# A nanobody against a DUF3127 protein, substitution by substitution

Our target was a DUF3127 domain-containing protein from the bacterial family Weeksellaceae. The site on it brought together two helical stretches, neighbouring strands and the loops beside them.

The target's sequence: MAKPLSFYGQINYTQLKKALRSGYVKAQRIQTKNGEEIVFDINVWVHEEADQYNNNAAIQCTLTKEAFEANVKNDYYIGNLRYKVPKVTEASQEDINNVFANDDDDDLPF

The starting nanobody's sequence: QVQLQESGGGLVQAGGSLRLSCTTSGFTFSNTIISWFRQAPGEEREFVGAIVTFGDYTDYADSVKGRFTISRDNAKNTFYLQMNSLKTEDTAVYYCAKASVGGRYRPAKDMDYWGQGTQVTVSS

In silico complex, binder last:
């Protein structure tokens, strides 16, 4: 079974509010079964290797078409992510000794 | 397409209050910024204030801070400029305006859409 890729990190809510209030980023109010919700568009830039702060990806808001065409600089980064290293080391002595325990970790739905 | 129409102007005594309306159509409120400007005779259009509908964030010119308040009513597609403690120097034609590049809401030159204006006259 293929394991899903996993990242973890934080959204900087202060920077998110700044981005949403800028007038340059794509966001909208939508109606759902849970009532009115607010959504905004993002890009996730996954680096080939971790940066100097051990981050593997950055979360950036998406500019509106108008802002993009006007050459607004997209400095609206709202978080960084780190790649969660899978527990799949077949040559690991401890992993070899605990094969059944590792199987439980690999069956997460999602 | 995008349309803006101001109303609510008139003659008011100094120290009084007046509420202007800007009725809008042809765009959604999801991430809209609406600016208010004013123009006295022989003057250039002057920024008064703006509202960002995302979180109802407002920004005001120093000359009106504490006296003017911008608000909105999504159900009526309407923005309001509440003007309190009016002074004779507030006499002007008031406009609501919208830029296509939303974050450029202060300079008059960046506005792509204008209302027709409504006259406010403050007598002493």
């Amino acid at each position: 079974m293929a394991k899903p890729l996993s990242f973890y990190g934080q959204i900087n809510y202060t920077q998110l509010k700044k981005a949403l209030r800028s007038g340059y980023v794509k966001a909208q109010r939508i109606q759902t079964k849970n009532g009115e919700e607010i959504v905004f568009d993002i890009n996730v830039w996954v680096h080939e290797e971790a940066d100097q702060y051990n981050n593997n990806a950055a979360i950036q808001c998406t500019l509106t078409k108008e802002a993009f065409e006007a050459n607004v600089k997209n400095d609206y980064y709202i978080g960084n992510l780190r790649y969660k290293v899978p527990k799949v080391t077949e040559a690991s002595q401890e992993d070899i000794n605990n094969v059944f325990a590792n199987d439980d970790d690999d069956d997460l739905p999602f | 397409q995008v349309q803006l129409q101001e109303s609510g102007g008139g003659l008011v005594q100094a120290g009084g209050s007046l509420r202007l309306s800007c009725t809008t159509s042809g765009f959604t409120f999801s991430n809209t910024i609406i600016s208010w400007f004013r123009q006295a005779p022989g003057e250039e259009r002057e920024f008064v204030g703006a509202i960002v509908t995302f979180g109802d964030y407002t920004d005001y010119a120093d000359s009106v801070k504490g006296r003017f308040t911008i608000s909105r009513d999504n159900a009526k597609n309407t923005f309001y400029l509440q003007m309190n403690s009016l002074k004779t120097e507030d006499t002007a034609v008031y406009y609501c305006a919208k830029a296509s590049v939303g974050g450029r809401y202060r300079p008059a030159k960046d506005m792509d859409y204008w209302g027709q204006g409504t006259q406010v006259t403050v007598s002493s």

Every structure and outcome here was predicted by a model, and none was measured in an experiment. Residues are numbered sequentially along each chain, without an antibody numbering scheme.

On the target, one helical stretch supplied Leu20, Arg21 and Ser22, followed by a loop of Gly23, Tyr24 and Val25. Strands supplied Ala27, Gln28, Arg29 and Ile38. The other helical stretch carried Glu66, Ala67, Glu69 and Ala70, with Val72 in the loop beyond. Each variant was built on the best design so far, which we'll call the baseline, and compared with it.

## CDR3 and CDR2 across the site

Let's begin in the binder's CDR3, with Arg104 to His. The arginine lay against target Tyr24 and made a hydrogen bond to the backbone of target Ala70. The prediction, in short, was a large setback. The variant had no reliable binding pose, so there were no new contacts to inspect. Histidine is shorter and mostly uncharged, and probably could not span the same reach.

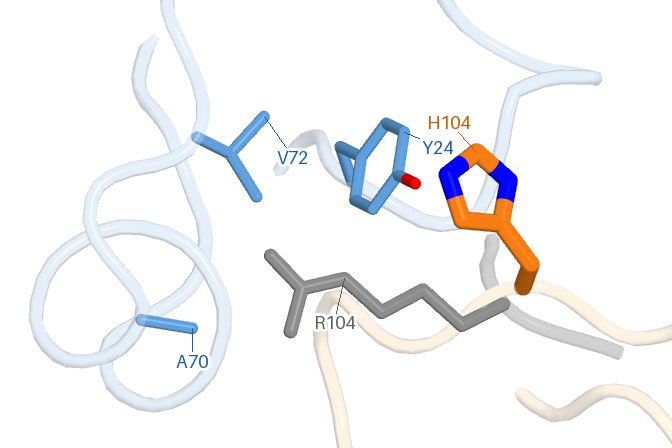
Arg104 to His is overlaid on the baseline pose near target Tyr24, Ala70 and Val72, with the old side chain gray, the new one orange and the target blue. Here and below, any dashes link polar atoms that lie close in one sampled model; the text follows the consensus of the predictions, so the two can differ.

Next came Ser100 to Asn with Pro107 to Asn, both in CDR3. The serine only grazed target Glu66, and the proline had no consistent target contact. With this pair built in, the binder was predicted to be a far looser partner, and it could not be placed with confidence. Losing the proline's rigidity may have unsettled the loop, but the contacts did not explain the result.

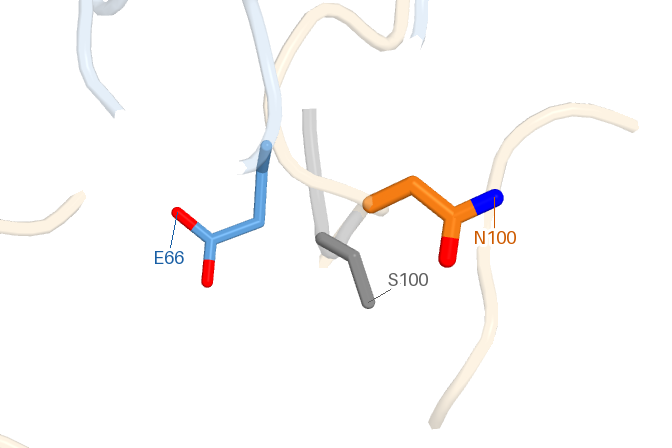
Ser100 to Asn is overlaid on the baseline pose beside target Glu66.

Over in CDR2, Gly55 to Arg replaced a residue that just brushed target Arg29. The computed effect on binding was strongly negative, and no dependable pose emerged. A long, positive side chain was plausibly a poor match for a surface already carrying target Arg21 and Arg29.

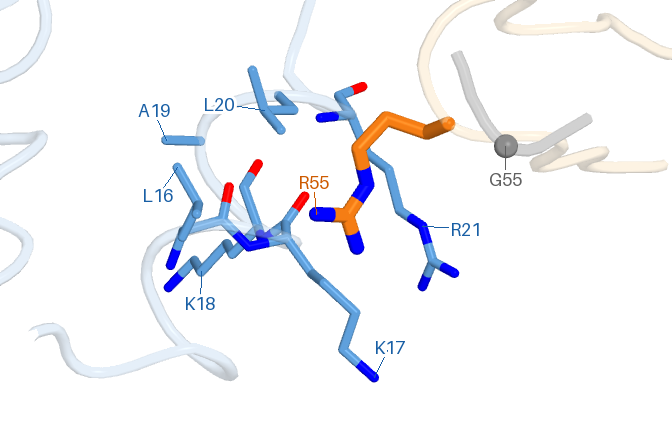
Gly55 to Arg is set on the baseline pose near target Lys17, Lys18, Leu20 and Arg21.

What about Val101 to Ser? This CDR3 valine nestled against target Tyr24, Glu66 and Ala70. The modelled verdict was a major setback, with the binder's position left uncertain. Serine is smaller and polar, so it likely gave up the nonpolar packing between the target's tyrosine and helix.

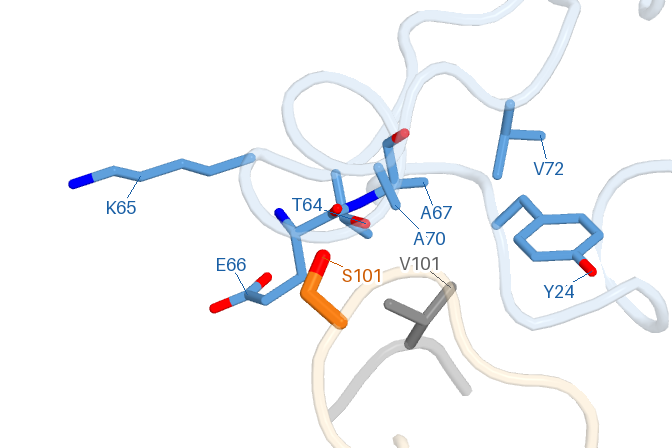
Val101 to Ser is shown on the baseline pose among target Tyr24, Glu66, Ala67 and Ala70.

Val52 to Leu and Tyr57 to Arg changed two CDR2 residues that both rested on target Arg21. Given these substitutions, the target was expected to find the binder a much looser partner. No convincing complex was modelled. Setting an arginine against an arginine could have caused repulsion, although the larger leucine may also have mattered.

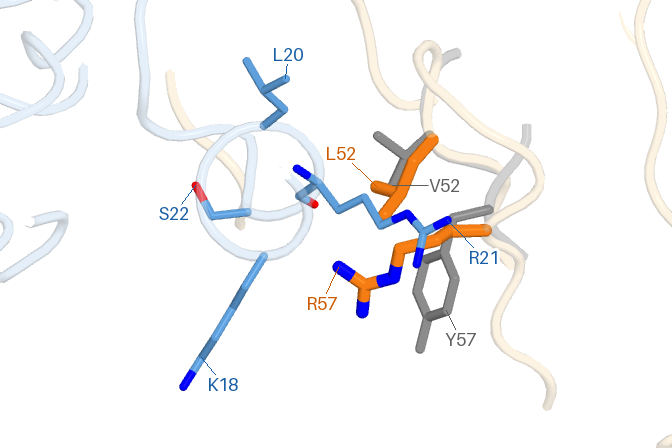
Val52 to Leu and Tyr57 to Arg are overlaid on the baseline pose near target Leu20, Arg21 and Ser22.

## The CDR3 glycines and the target's loop

Gly102 to Lys added a long side chain where the binder only skimmed target Gly23. Its predicted effect on binding was sharply negative, and the pose became unreliable. Glycine takes little room and allows backbone angles that other residues resist, and either property could have mattered here.

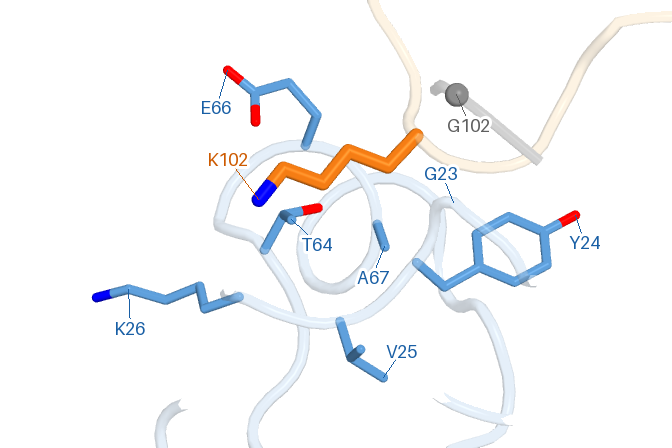
Gly102 to Lys is set on the baseline pose near target Gly23, Tyr24, Lys26 and Glu66.

Another variant paired Ser100 to Asn with Gly103 to Leu. The serine had faint contact with target Glu66, and the glycine with target Ser22, Gly23 and Tyr24. In sum, the prediction was a severe setback, without a trustworthy pose. Leucine may have crowded the target's loop, but the asparagine had now appeared in two poor variants and could not be cleared.

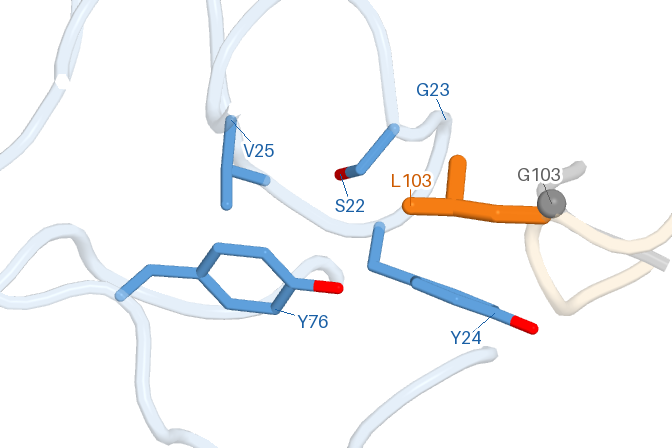
Gly103 to Leu is overlaid on the baseline pose beside target Ser22, Gly23 and Tyr24.

Then came Asn31 to Asp in CDR1, together with Gly102 to Leu. The old residues lightly touched target Ala27 and Gly23, respectively. So modified, the nanobody was computed to be a far looser partner, with no settled position on the target. This fit a need for glycine at binder position 102, though the new negative charge might have contributed.

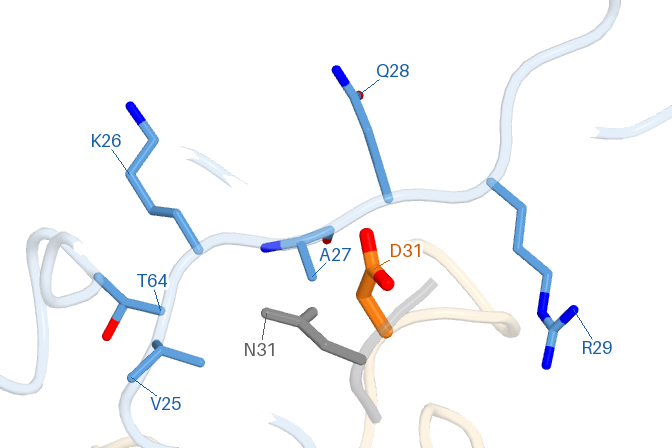
Asn31 to Asp is shown on the baseline pose near target Val25, Lys26 and Ala27.

## From the target's Arg29 strand to its Glu66 helix

Now consider Ser30 to Leu with Thr53 to Trp. The CDR1 serine grazed target Arg29, while the CDR2 threonine hydrogen-bonded to that arginine through its own backbone. The modelled effect on binding was heavily negative, and the complex was poorly defined. A backbone bond needs no particular side chain, but added bulk at either position could have pushed the backbone out of reach.

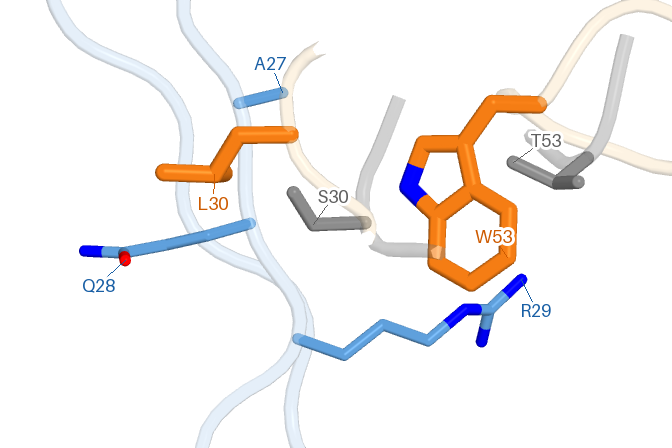
Ser30 to Leu and Thr53 to Trp are overlaid on the baseline pose beside target Ala27, Gln28 and Arg29.

Still working from the starting sequence, a variant combined Gly55 to Val with Ser100 to Arg. The glycine had scarcely met target Arg29, and the serine had scarcely met target Glu66. The predicted result was an improvement, and both substitutions entered the baseline.

Binder Val55 now sat against target Leu20 and Ile38, and binder Arg100 lay along target Glu66. Elsewhere, binder Ile33 settled onto target Gly23, while target Arg29 gained a hydrogen bond with the backbone of binder Phe54 and a salt bridge with binder Asp56. Valine probably covered a hydrophobic patch, and arginine suited an acidic helix, but neither could be given the credit alone.

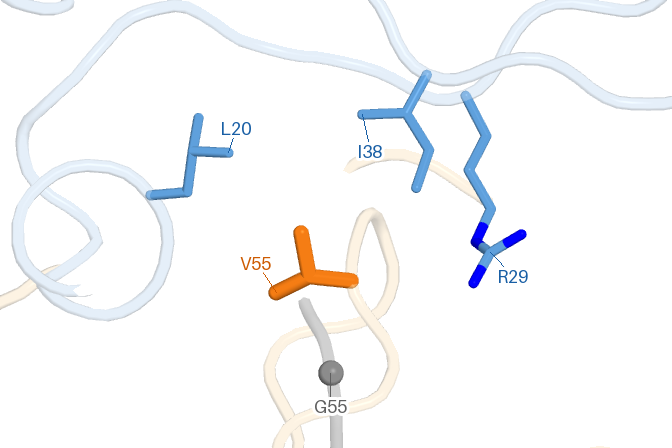
Gly55 to Val is shown with target Leu20, Arg29 and Ile38.

On this new baseline came Val101 to Tyr and Gly102 to Ala. The valine was tucked against target Tyr24, Glu66 and Ala67, and the glycine still skimmed target Gly23. With both changes, the target was predicted to hold the binder far more loosely, and no credible pose was found. The ring may have been too large for the valine's space, or even a methyl group too much at position 102.

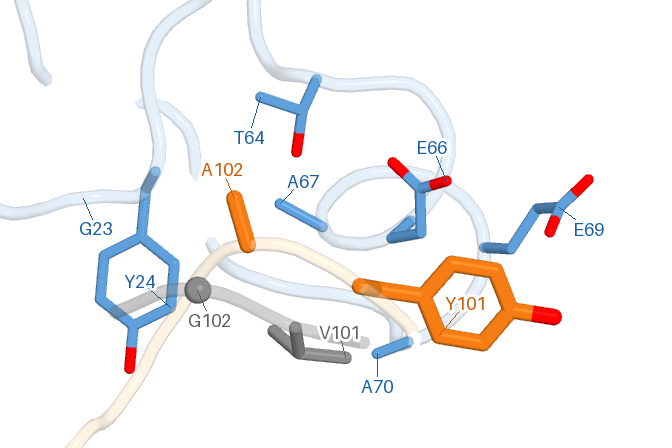
Val101 to Tyr and Gly102 to Ala are set on the baseline pose near target Gly23, Tyr24, Glu66 and Ala67.

Val55 to Gln and Arg100 to Tyr replaced the valine resting on target Leu20 and Ile38 and the arginine resting on target Glu66. Their computed effect on binding was strongly negative, leaving the pose in doubt. Glutamine brought a polar amide to a greasy patch, and tyrosine removed a positive charge near the target's glutamates. Either might have accounted for the loss.

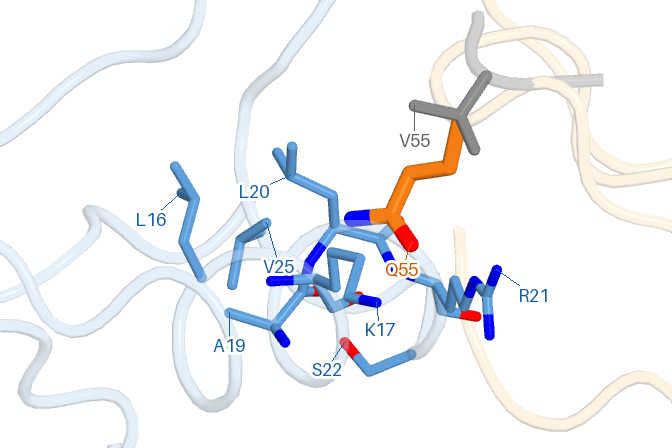
Val55 to Gln is overlaid on the baseline pose near target Lys17, Leu20 and Arg21.

Val52 to Ile was then combined with Thr53 to Trp. In this baseline the valine only brushed target Leu20 and Arg21, and the threonine kept its backbone bond to target Arg29. The prediction amounted to a large setback, with no pose to rely on. Tryptophan at 53 was common to two poor variants, which cast suspicion on its bulk, though it was never tested alone.

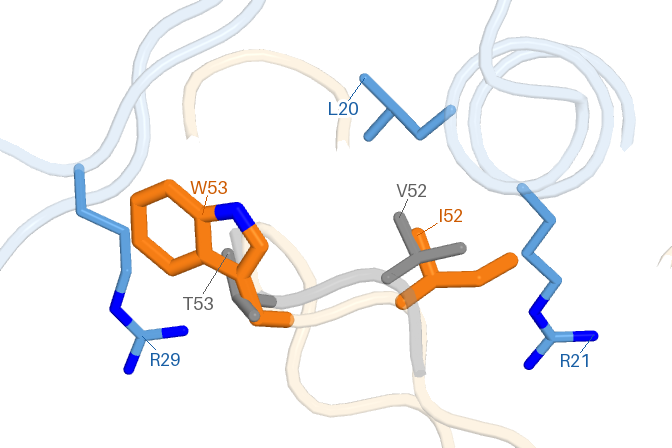
Val52 to Ile and Thr53 to Trp are shown with target Leu20, Arg21 and Arg29.

Gly102 to Tyr, by itself, put an aromatic ring where the binder had made glancing contact with target Gly23. That binder was expected to be a much looser partner, and it could not be positioned reliably. Every variant that replaced this glycine had fared badly, whatever the chemistry, suggesting a constraint of space or backbone shape.

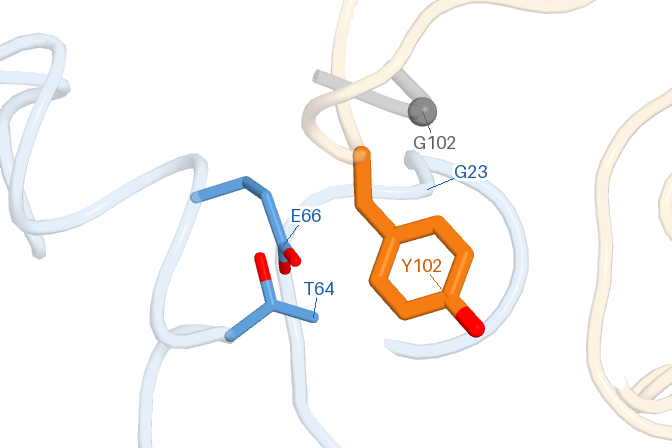
Gly102 to Tyr is set on the baseline pose near target Gly23, Thr64 and Glu66.

## Binder position 54 and the target's Leu20 patch

Ile33 to Val in CDR1 came with Phe54 to Tyr in CDR2. The isoleucine leaned on target Gly23. The phenylalanine lay against target Ala27 and Gln28, with its backbone bonded to target Arg29. The predicted effect on binding was positive, and both substitutions were carried forward.

Binder Tyr54 kept those contacts, added packing against target Leu20 and hydrogen-bonded to that leucine's backbone. The smaller Val33 only grazed target Gly23. The added contacts made tyrosine an appealing explanation, but the two substitutions were not separated.

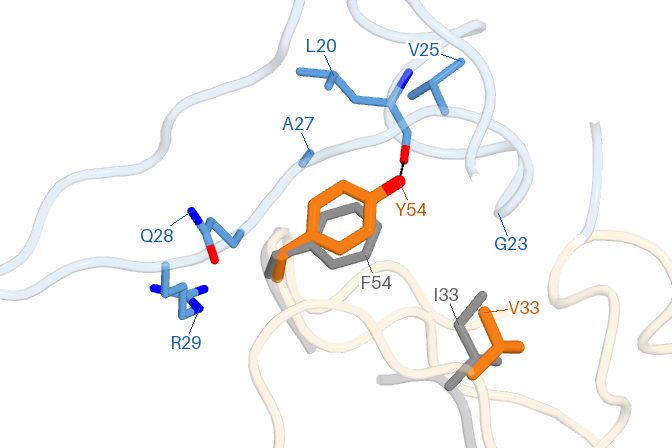
Ile33 to Val and Phe54 to Tyr are shown with target Leu20, Gly23, Ala27, Gln28 and Arg29.

Now take Val52 to Ile with Tyr54 to Ile. The valine lightly touched target Leu20, Arg21 and Gly23, while the tyrosine covered target Leu20, Ala27 and Gln28 and made the hydrogen bonds just described. The computed verdict was a setback, though the variant still had a defined pose.

Binder Ile52 pressed on target Arg21. Binder Ile54 met target Ala27, Gln28 and Ile38 and kept the bond to Arg29, but lost its hold on Leu20. CDR3 changed too: binder Arg100 and Arg104 lost their packing against target Glu66 and Tyr24, respectively, and the backbone bond of binder Gly103 moved from target Gly23 to Ser22. Perhaps fitting both isoleucines shifted the whole binder.

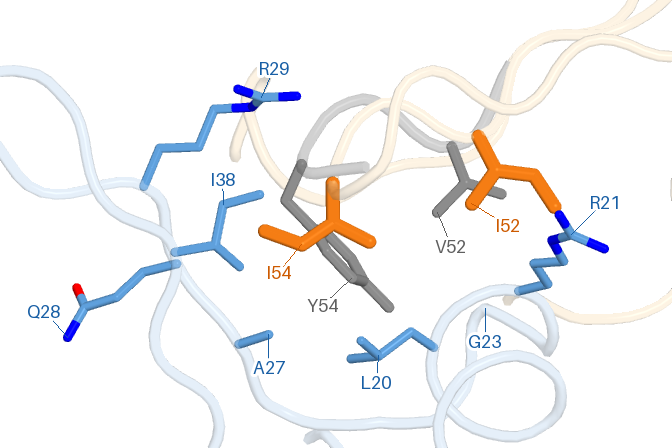
Val52 to Ile and Tyr54 to Ile are shown with target Leu20, Arg21, Ala27, Gln28 and Ile38.

Tyr54 to Asn and Val101 to Lys altered both CDR2 and CDR3. The tyrosine, still in the baseline, lay on target Leu20, Ala27 and Gln28, and the valine on target Tyr24, Glu66 and Ala67. With these built in, the nanobody was predicted to be a far looser partner and lacked a convincing pose. Polar or charged groups had replaced packing side chains in two places, and either could have been costly.

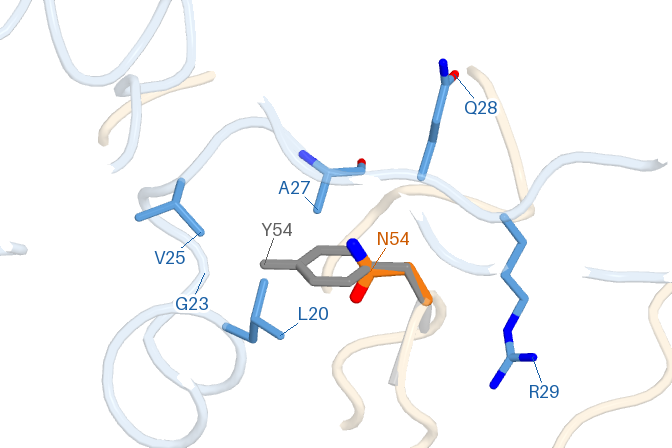
Tyr54 to Asn is overlaid on the baseline pose near target Leu20, Ala27, Gln28 and Arg29.

Tyr54 to Leu, on its own, removed the ring that covered target Leu20, Ala27 and Gln28, along with the hydroxyl that could bond to Leu20's backbone. Its modelled effect on binding was positive, and it joined the baseline.

Binder Leu54 kept that packing, reached target Ile38 as well and retained its backbone bond to target Arg29. Binder Val52 also closed onto target Arg21. Since this substitution stood alone, we could infer that a well-fitted nonpolar side chain was worth more here than the tyrosine's extra hydrogen bond.

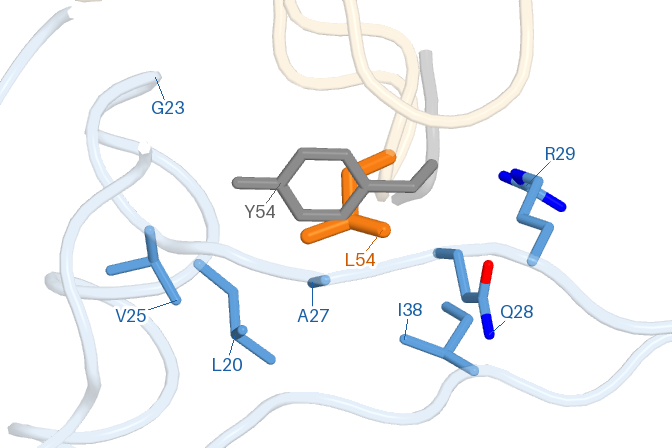
Tyr54 to Leu is shown with target Leu20, Ala27, Gln28, Arg29 and Ile38.

## The interface as a whole

The best design overall carried Ile33 to Val, Phe54 to Leu, Gly55 to Val and Ser100 to Arg. It was predicted to bind far better than the starting nanobody, with a confidently modelled interface.

Its sequence: QVQLQESGGGLVQAGGSLRLSCTTSGFTFSNTVISWFRQAPGEEREFVGAIVTLVDYTDYADSVKGRFTISRDNAKNTFYLQMNSLKTEDTAVYYCAKARVGGRYRPAKDMDYWGQGTQVTVSS

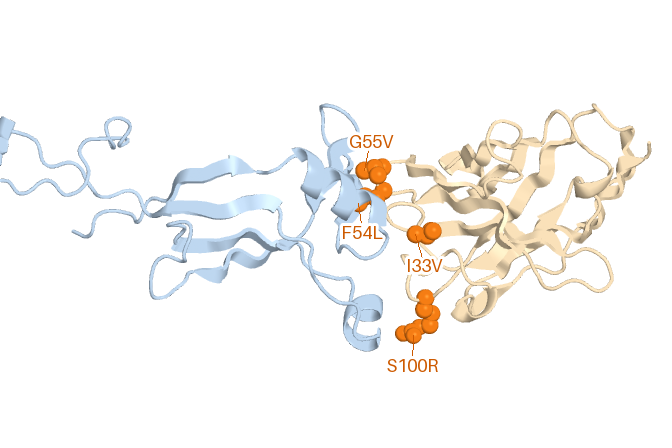
The whole final complex is shown with the target pale blue, the binder pale orange and the side chains that differ from the start as orange spheres.

So what did this target want? Around its Leu20, the predictions favored medium-sized nonpolar side chains from CDR2, with leucine at 54 and valine at 55. Leucine had the most direct support, since the other retained substitutions arrived in pairs. Beside them, binder Val52 and Tyr57 rested on target Arg21. Target Arg29 was held by the backbone of binder residues 53 and 54, a salt bridge from Asp56 and packing from Ser30, despite the like charge of binder Arg72 nearby. Binder Asn31 bonded to the backbone of target Val25 and Ala27.

In CDR3, the predictions favored long, positive side chains toward the acidic helix. Binder Arg100 lay along target Glu66 and formed a salt bridge with Glu69, while binder Arg104 spanned target Tyr24 and the backbone of Ala70. Between those arginines, the favored residues were a compact valine at 101 and glycines at 102 and 103, close against the target's loop.

The clearest things to avoid, each tested alone, were lysine or tyrosine at binder position 102, serine at 101, histidine at 104 and arginine at 55. Paired substitutions argued less firmly against tryptophan at 53, arginine at 57, leucine at 103 and polar amides at 54 or 55. Overall, the predictions favored a binder that covered the hydrophobic patch snugly, met the target's charges with opposite ones and kept its CDR3 glycines.